User: What surface does the binder cover on this target, a TadE/TadG family type IV pilus assembly protein from Micrococcaceae? The binder is a 65-residue minibinder.

Target: MVLGIFEFGRAFNIQISLSEAAREAARYAAIHQSDSTYSVGDAQAAGVAAAPTVDLAPGDITITSSGTSPCNVEVNISYSTPWMTGFPGLVPGMPAELDISGTGVMRCGG

Starting binder: NPYDEEEDELRDLREAQRLFQKLVRVVLSGKGGKKARRLAKKLLKKLKKFPNMYKMMKPFIKFIL

Co-folded model of the target and the binder:
């Protein structure tokens, strides 16, 4: 019981952090992608920095810009990590690893 | 507005976290039953927009109730 509480507390924090990171990466790209010095790596770095407690790599963050009037930036983050304890293995139907994704969408152009 | 909906989603996640903590306290107190099932239903409803969390939480709730 107590170990399961710890594992799910961690899972909630990761999910929240990925959602915040995706939103920040999307915001950065939406604001800066028209700058001559901009690269997608800059927006990926902004996302990584927004989730300091999650060991994200820039490659975990996918950034897609599409459209004109409206222009949209869509960010998708996929993160997979082992459970920290053996407790989830005792629960029927529990996934073998902790897999969490986050999404953010921002309007661009302007 | 999609940007307002994303803020609502983060709010829903934080609320789900609160519901989980409350559910755990009720189960650990031995006063489960009706209150625990009601909290579990609310929690799972909030997690429907987060399928990975839903997929993990559902079997855990079944295990502890």
């Amino acid at each position: 019981m107590v170990l399961g509480i710890f594992e799910f507390g961690r899972a909630f924090n990761i999910q929240i952090s990925l959602s915040e990171a995706a939103r920040e990466a999307a915001r950065y790209a939406a604001i800066h992608q028209s700058d001559s010095t901009y690269s997608v790596g800059d927006a990926q770095a902004a996302g990584v920095a927004a989730a300091p407690t999650v060991d994200l790599a820039p490659g975990d963050i996918t950034i897609t810009s599409s459209g004109t009037s409206p222009c949209n930036v869509e960010v998708n983050i996929s993160y997979s990590t082992p459970w920290m304890t053996g407790f989830p293995g005792l629960v029927p139907g529990m996934p073998a690893e902790l897999d969490i994704s986050g999404t953010g969408v921002m309007r661009c152009g302007g | 507005n999609p940007y307002d909906e994303e803020e609502d989603e983060l709010r829903d996640l934080r609320e789900a976290q609160r519901l989980f903590q409350k559910l755990v306290r009720v189960v650990l107190s031995g006063k489960g039953g009706k209150k625990a099932r009601r909290l579990a239903k609310k929690l799972l409803k909030k997690l429907k927009k987060f399928p990975n969390m839903y997929k993990m939480m559902k079997p855990f709730i079944k295990f502890i109730l």

Advisor: It covers a target helix that is greasy around Ile5, Phe8 and Phe12 and more polar toward Glu20 and Arg23, plus neighbouring loops and strands. All structures and binding effects here are model predictions, not experimental findings. Each design is compared with its parent, the best design so far.

User: In the binder's first helix, Tyr3 touches target Met106 and Arg107, and Leu10 touches target Glu20. Is Y3D with L10D bad news for binding?

Advisor: Neither good nor bad, as predicted, so the parent stays. Asp3 has no lasting contact, while Asp10 forms a salt bridge with target Arg23 and binder Glu7 loses its own. One ion pair may simply replace another.

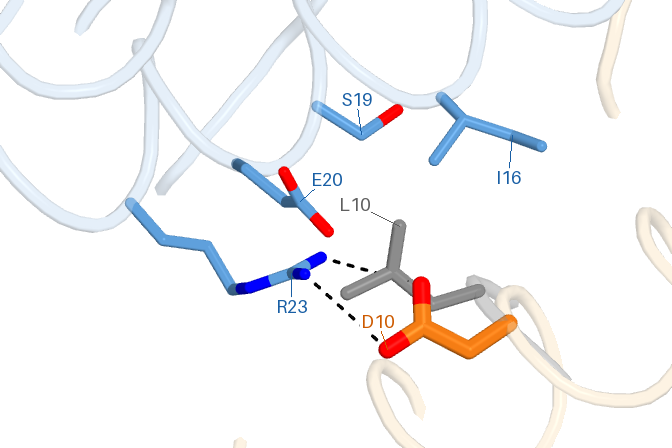
L10D near target Glu20 and Arg23, with the old side chain gray, the new one orange and target residues blue. Each close-up shows one of several predicted models, with close polar atoms joined by dashes; the discussion ignores those that don't recur across predictions.

User: Binder Glu7 forms that salt bridge with target Arg23. Classify binding with E7M as increased, decreased or unchanged.

Advisor: Essentially unchanged in the model, and the change is dropped. Methionine only grazes the arginine, while binder Pro2 reaches target Val105. The bridge seems dispensable, perhaps because water competes for such charges.

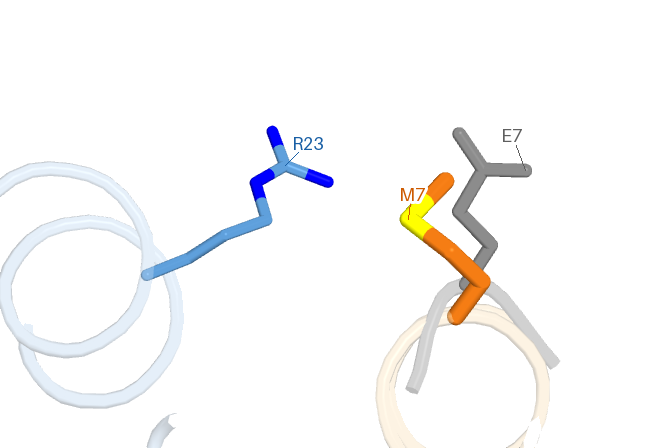
E7M beside target Arg23.

User: Binder Leu10 lies against target Glu20, and Phe50, in a binder loop, against target Gln15. Is L10N with F50L tighter, looser or the same?

Advisor: Much looser, by prediction. Asn10 brushes target Ile16, Ser19 and Arg23, Leu50 loses touch, and binder Leu47 leaves target Phe12. This pair alone cannot show which change is responsible.

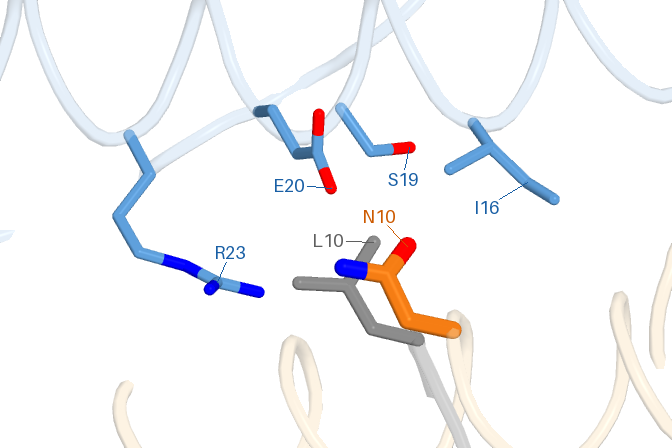
L10N among target Ile16, Ser19, Glu20 and Arg23.

User: How does F50L alone, replacing the binder ring beside target Gln15, alter the interaction?

Advisor: The predicted interaction is greatly diminished, so F50L could account for the previous loss. Leucine makes no stable contact, and binder Asn52 slips off target Asp99 and Ile100. The ring probably both reaches the target and braces the start of the binder's third helix.

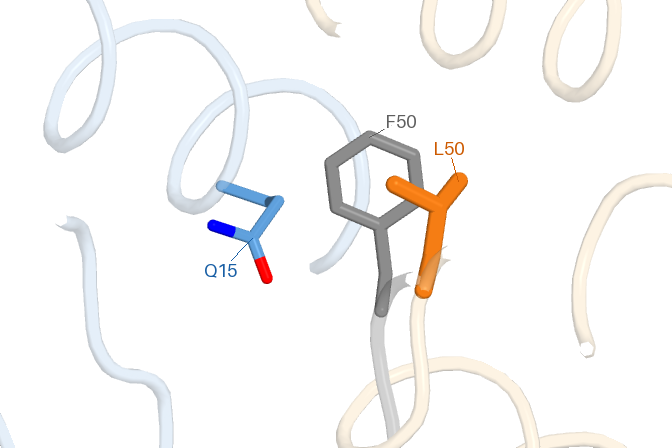
F50L near target Gln15.

User: Binder Glu6 touches target Gly104 and hydrogen-bonds to the Val105 backbone, while binder Val27 meets target Met1. Summarise the consequence of E6D with V27L.

Advisor: Enhanced predicted binding, and this becomes the parent. Asp6 keeps the backbone bond and contacts target Arg23, which also gains a hydrogen bond from binder Tyr3. Leu27 stays on target Met1. A shorter acid may fit more snugly, or leucine may suit the helix better, but their effects are not separated.

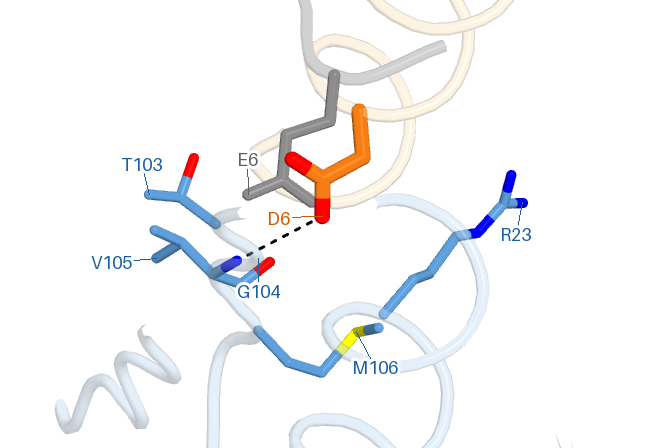
E6D with target Arg23, Gly104 and Val105.

User: Binder Ala16 sits against target Phe12. With A16F, does the binder become less sticky?

Advisor: Yes, far less sticky in the model. The new ring touches target Phe12, but binder Leu13, Gln17 and Leu47 all lose hold of it. The extra bulk probably crowds an already fitted pocket.

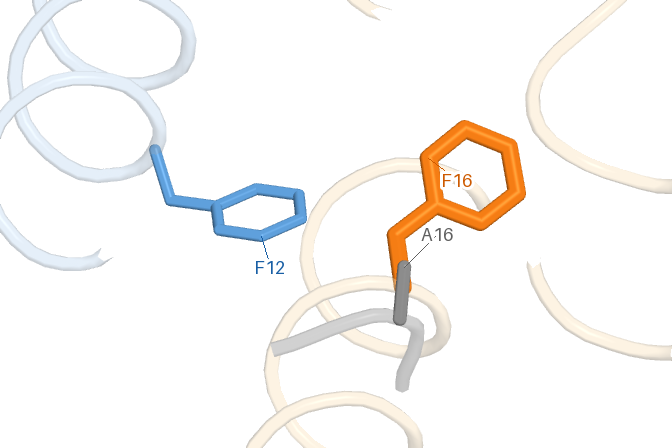
A16F against target Phe12.

User: Binder Gln17 touches target Phe12 and hydrogen-bonds to Asn13. Leu43, in the binder's second helix, skims the same ring. Is Q17D with L43K bad news?

Advisor: Yes, the prediction is very bad news. Asp17 remains by target Phe12 without the hydrogen bond, and Lys43 makes no lasting contact. Charges near this greasy patch may be costly to strip of water, though either change could dominate.

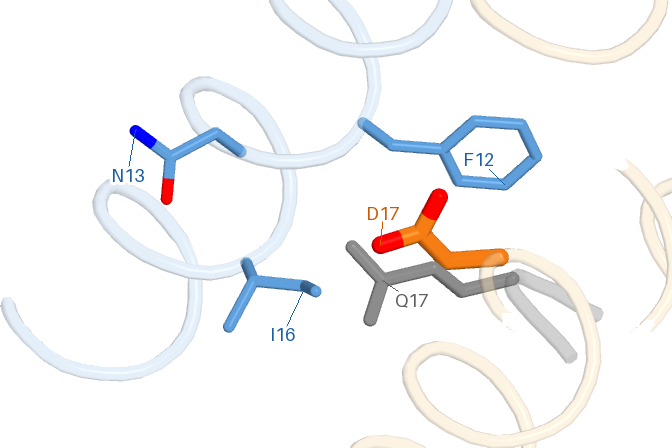
Q17D with target Phe12, Asn13 and Ile16.

User: Binder Val24 rests on target Ile5. How would you classify the effect of V24A?

Advisor: Predicted binding is increased, and V24A is carried forward. Alanine still meets target Ile5, binder Leu28 joins it, and binder Gln17 reaches target Ile16. The smaller, helix-friendly residue probably lets the helices settle together.

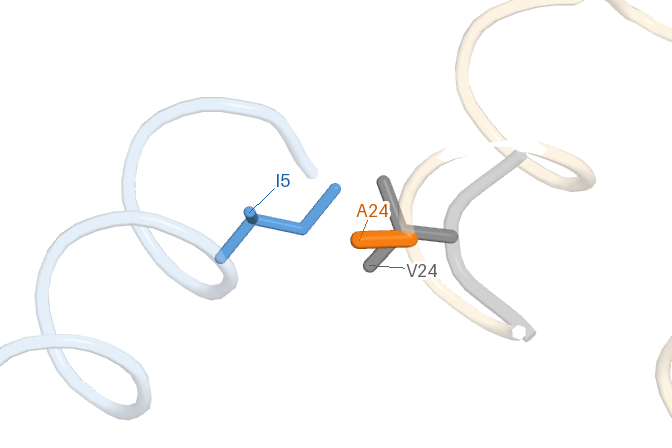
V24A against target Ile5.

User: Binder Leu27 contacts target Met1. What is the verdict on L27I?

Advisor: About the same computed binding, so leucine stays. Isoleucine keeps the contact, suggesting that this end of the helix accepts either hydrophobic shape.

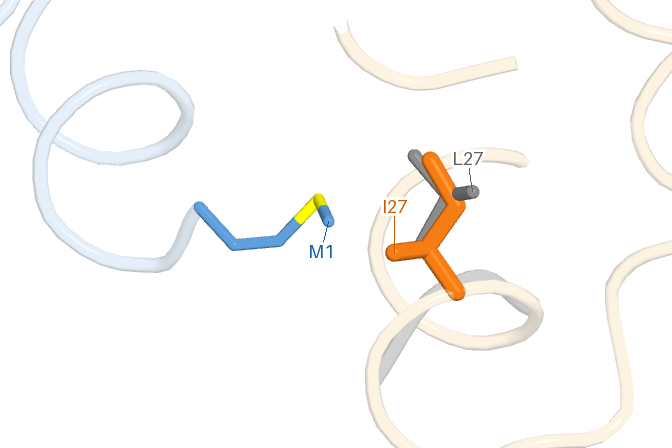
L27I beside target Met1.

User: In the binder's third helix, Pro59 touches target Gly93, and Phe63 touches target Phe87, Val91 and Pro92. How do P59A and F63Y alter the interaction?

Advisor: It is enhanced in the model, and both changes enter the parent. Tyr63 keeps those partners, while Ala59 lightly skirts the target loop. Binder Met56 gains target Met94, and binder Asn52 hydrogen-bonds to the target's Asp99 backbone. Removing proline may relax the helix, but neither change can be credited alone.

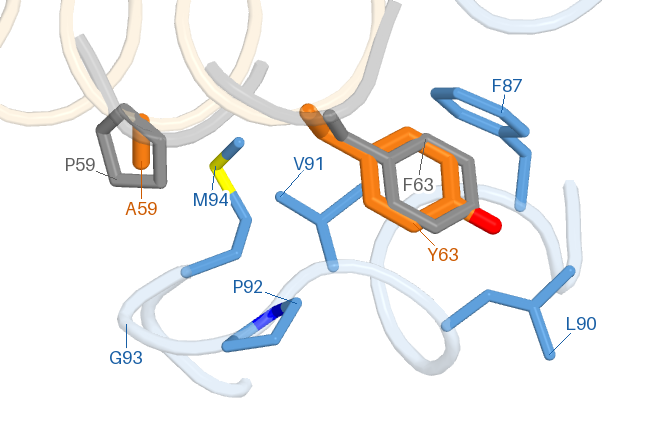
P59A and F63Y near target Phe87, Val91, Pro92 and Gly93.

User: Binder Tyr3 now leans on target Met106. Summarise what Y3P does to binding.

Advisor: Predicted binding is largely unaltered, and the change is not kept. Proline touches target Arg107 instead. The ring seems unnecessary here, and proline is often tolerated at the start of a helix.

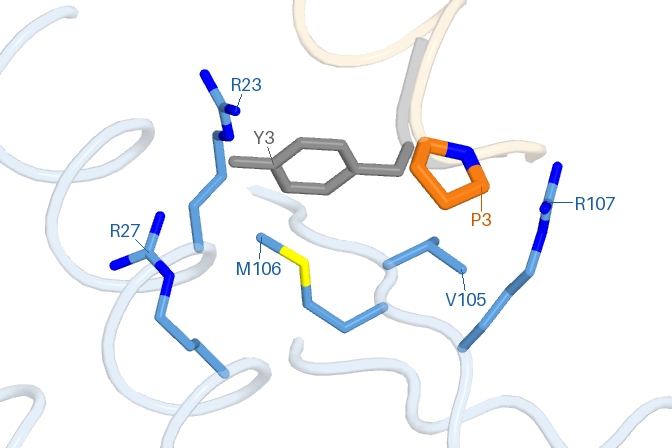
Y3P near target Met106 and Arg107.

User: Binder Met56 lies among target Phe8, Trp83, Met94, Pro95 and Leu98. Does M56R, together with Y3P beside target Met106, make the binder less sticky?

Advisor: No, about equally sticky by prediction, so the parent stands. Pro3 touches target Met106. Arg56 keeps methionine's partners, adding a salt bridge to target Asp99 and a hydrogen bond to the Glu97 backbone. Its long stem plausibly stands in for methionine, while the new bonds may only repay the cost of partly burying a charge.

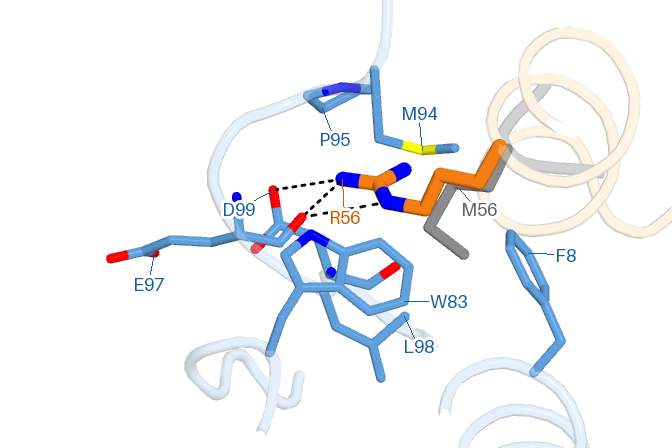
M56R with target Phe8, Trp83, Glu97, Leu98 and Asp99.

User: Binder Pro2 touches target Val105. Is P2S bad news?

Advisor: Neither good nor bad in the model, and proline stays. Serine makes the same contact, so this tip of the binder appears undemanding.

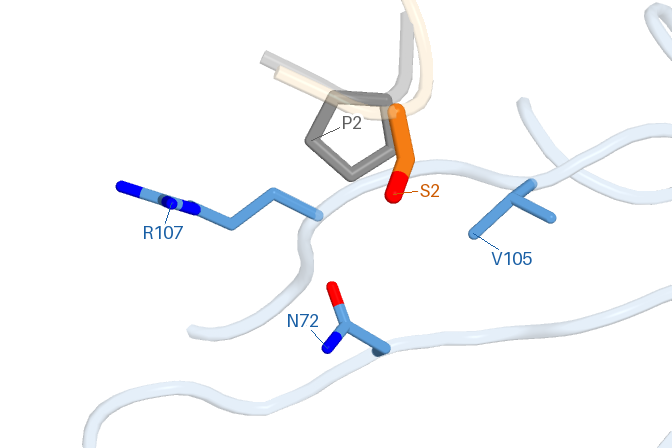
P2S near target Asn72, Val105 and Arg107.

User: Binder Met53 nestles against target Ala11, Phe12 and Gln15. Is binding increased, decreased or unchanged with M53N?

Advisor: Decreased, according to the prediction. Asparagine hydrogen-bonds to target Gln15 but gives up the hydrophobic contacts, and binder Leu13 and Phe50 lose contacts too. The polar bond apparently cannot replace methionine's filling of this space.

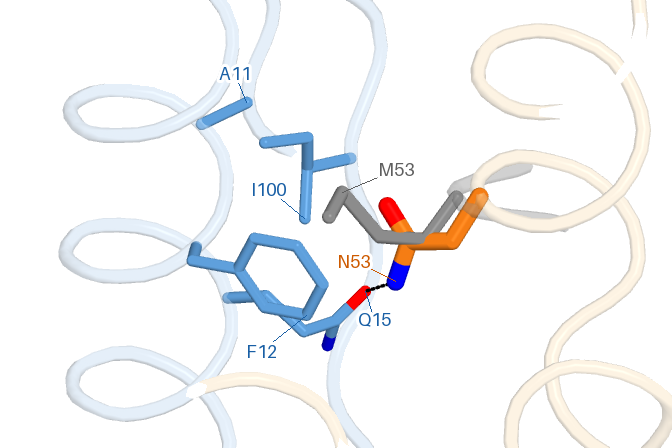
M53N with target Ala11, Phe12 and Gln15.

User: Binder Leu10 now touches target Glu20 and Arg23, and binder Leu47 touches target Phe12. Give a verdict on L10D with L47F.

Advisor: Looser in the model. Asp10 again pairs with target Arg23, and Phe47 still meets target Phe12. Since L10D was tolerated earlier, crowding by the larger ring is a reasonable suspect, but the parent and accompanying change differ, and the contacts do not settle it.

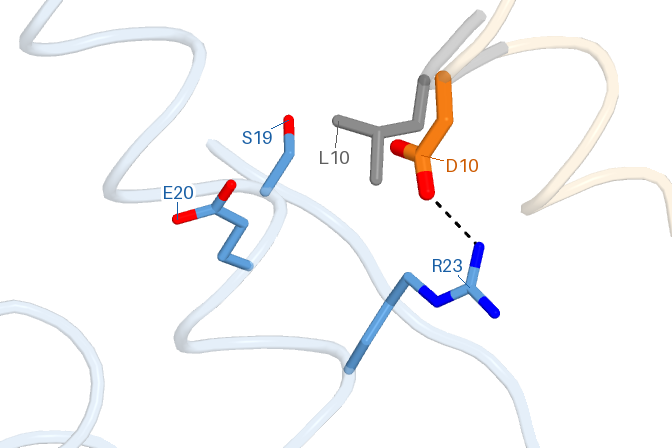
L10D near target Ser19, Glu20 and Arg23.

User: Binder Phe60 covers target Gly4, Phe8 and Phe87. How does F60I alter the interaction?

Advisor: It is sharply diminished, as modelled. Isoleucine keeps the aromatic partners but misses target Gly4, and binder Tyr63 loses target Phe87. Glycine leaves a hollow on a helix, which a flat ring probably fills better than a short, branched chain.

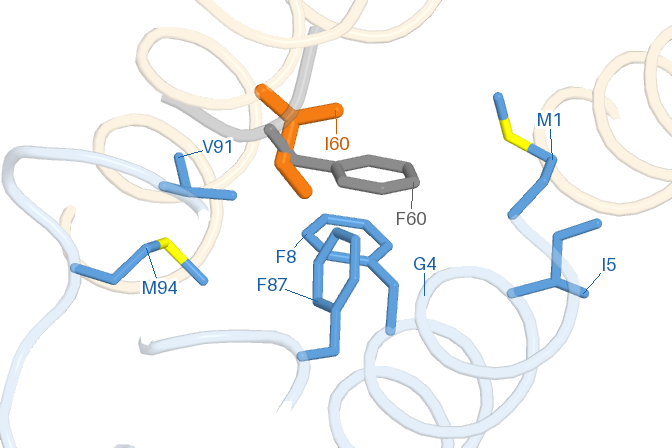
F60I with target Gly4, Phe8 and Phe87.

User: Binder Phe20 contacts target Ile5, Phe8 and Phe12, while binder Tyr63 contacts target Phe87, Val91 and Pro92. What is the consequence of F20K with Y63F?

Advisor: Greatly reduced predicted binding. Lys20 touches target Ile5, Gly9 and Phe12 but loses Phe8, while Phe63 shifts from target Phe87 toward Met1 and Leu90. Earlier parents carried Phe63, so a charge in the greasy centre is the likelier cause, though it is not isolated.

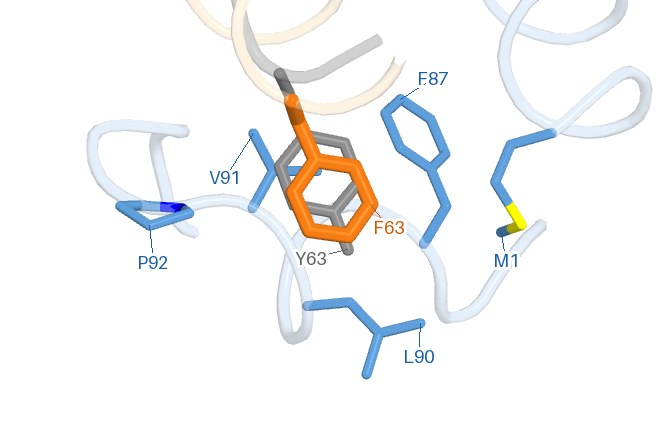
Y63F among target Met1, Phe87, Leu90, Val91 and Pro92.

User: Which design comes out best overall?

Advisor: The one carrying E6D, V24A, V27L, P59A and F63Y. It is predicted to bind far better than the starting binder, with a confidently modelled interface.

Its sequence: NPYDEDEDELRDLREAQRLFQKLARVLLSGKGGKKARRLAKKLLKKLKKFPNMYKMMKAFIKYIL

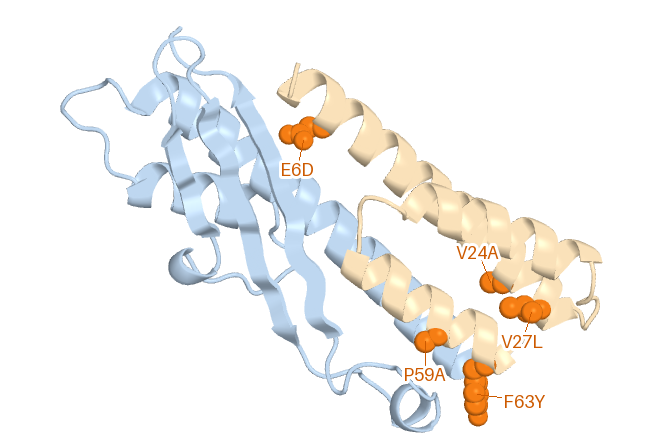
The final complex, with the target pale blue, the binder pale orange and side chains that differ from the start as orange spheres.

User: What does this target want from a binder?

Advisor: The predictions favor a closely fitted hydrophobic cover over target Ile5, Phe8 and Phe12. On the binder, that means aromatic rings at Phe50 and Phe60, probably Phe20 too, and a long nonpolar chain at Met53. Small residues suit binder Ala16 and Ala24, where the helices come close. Binder Gln17, Leu43 and Leu47 are best left alone, although their changes come only in pairs. Asp6 with Leu27, and Ala59 with Tyr63, are likewise favored as pairs.

Binder positions 2, 3 and 7 are forgiving, and position 56 accepts arginine as well as methionine. New salt bridges bring no clear predicted gain. The things to avoid are extra bulk against target Phe12, smaller replacements for the key rings, and polar or charged groups in the hydrophobic centre.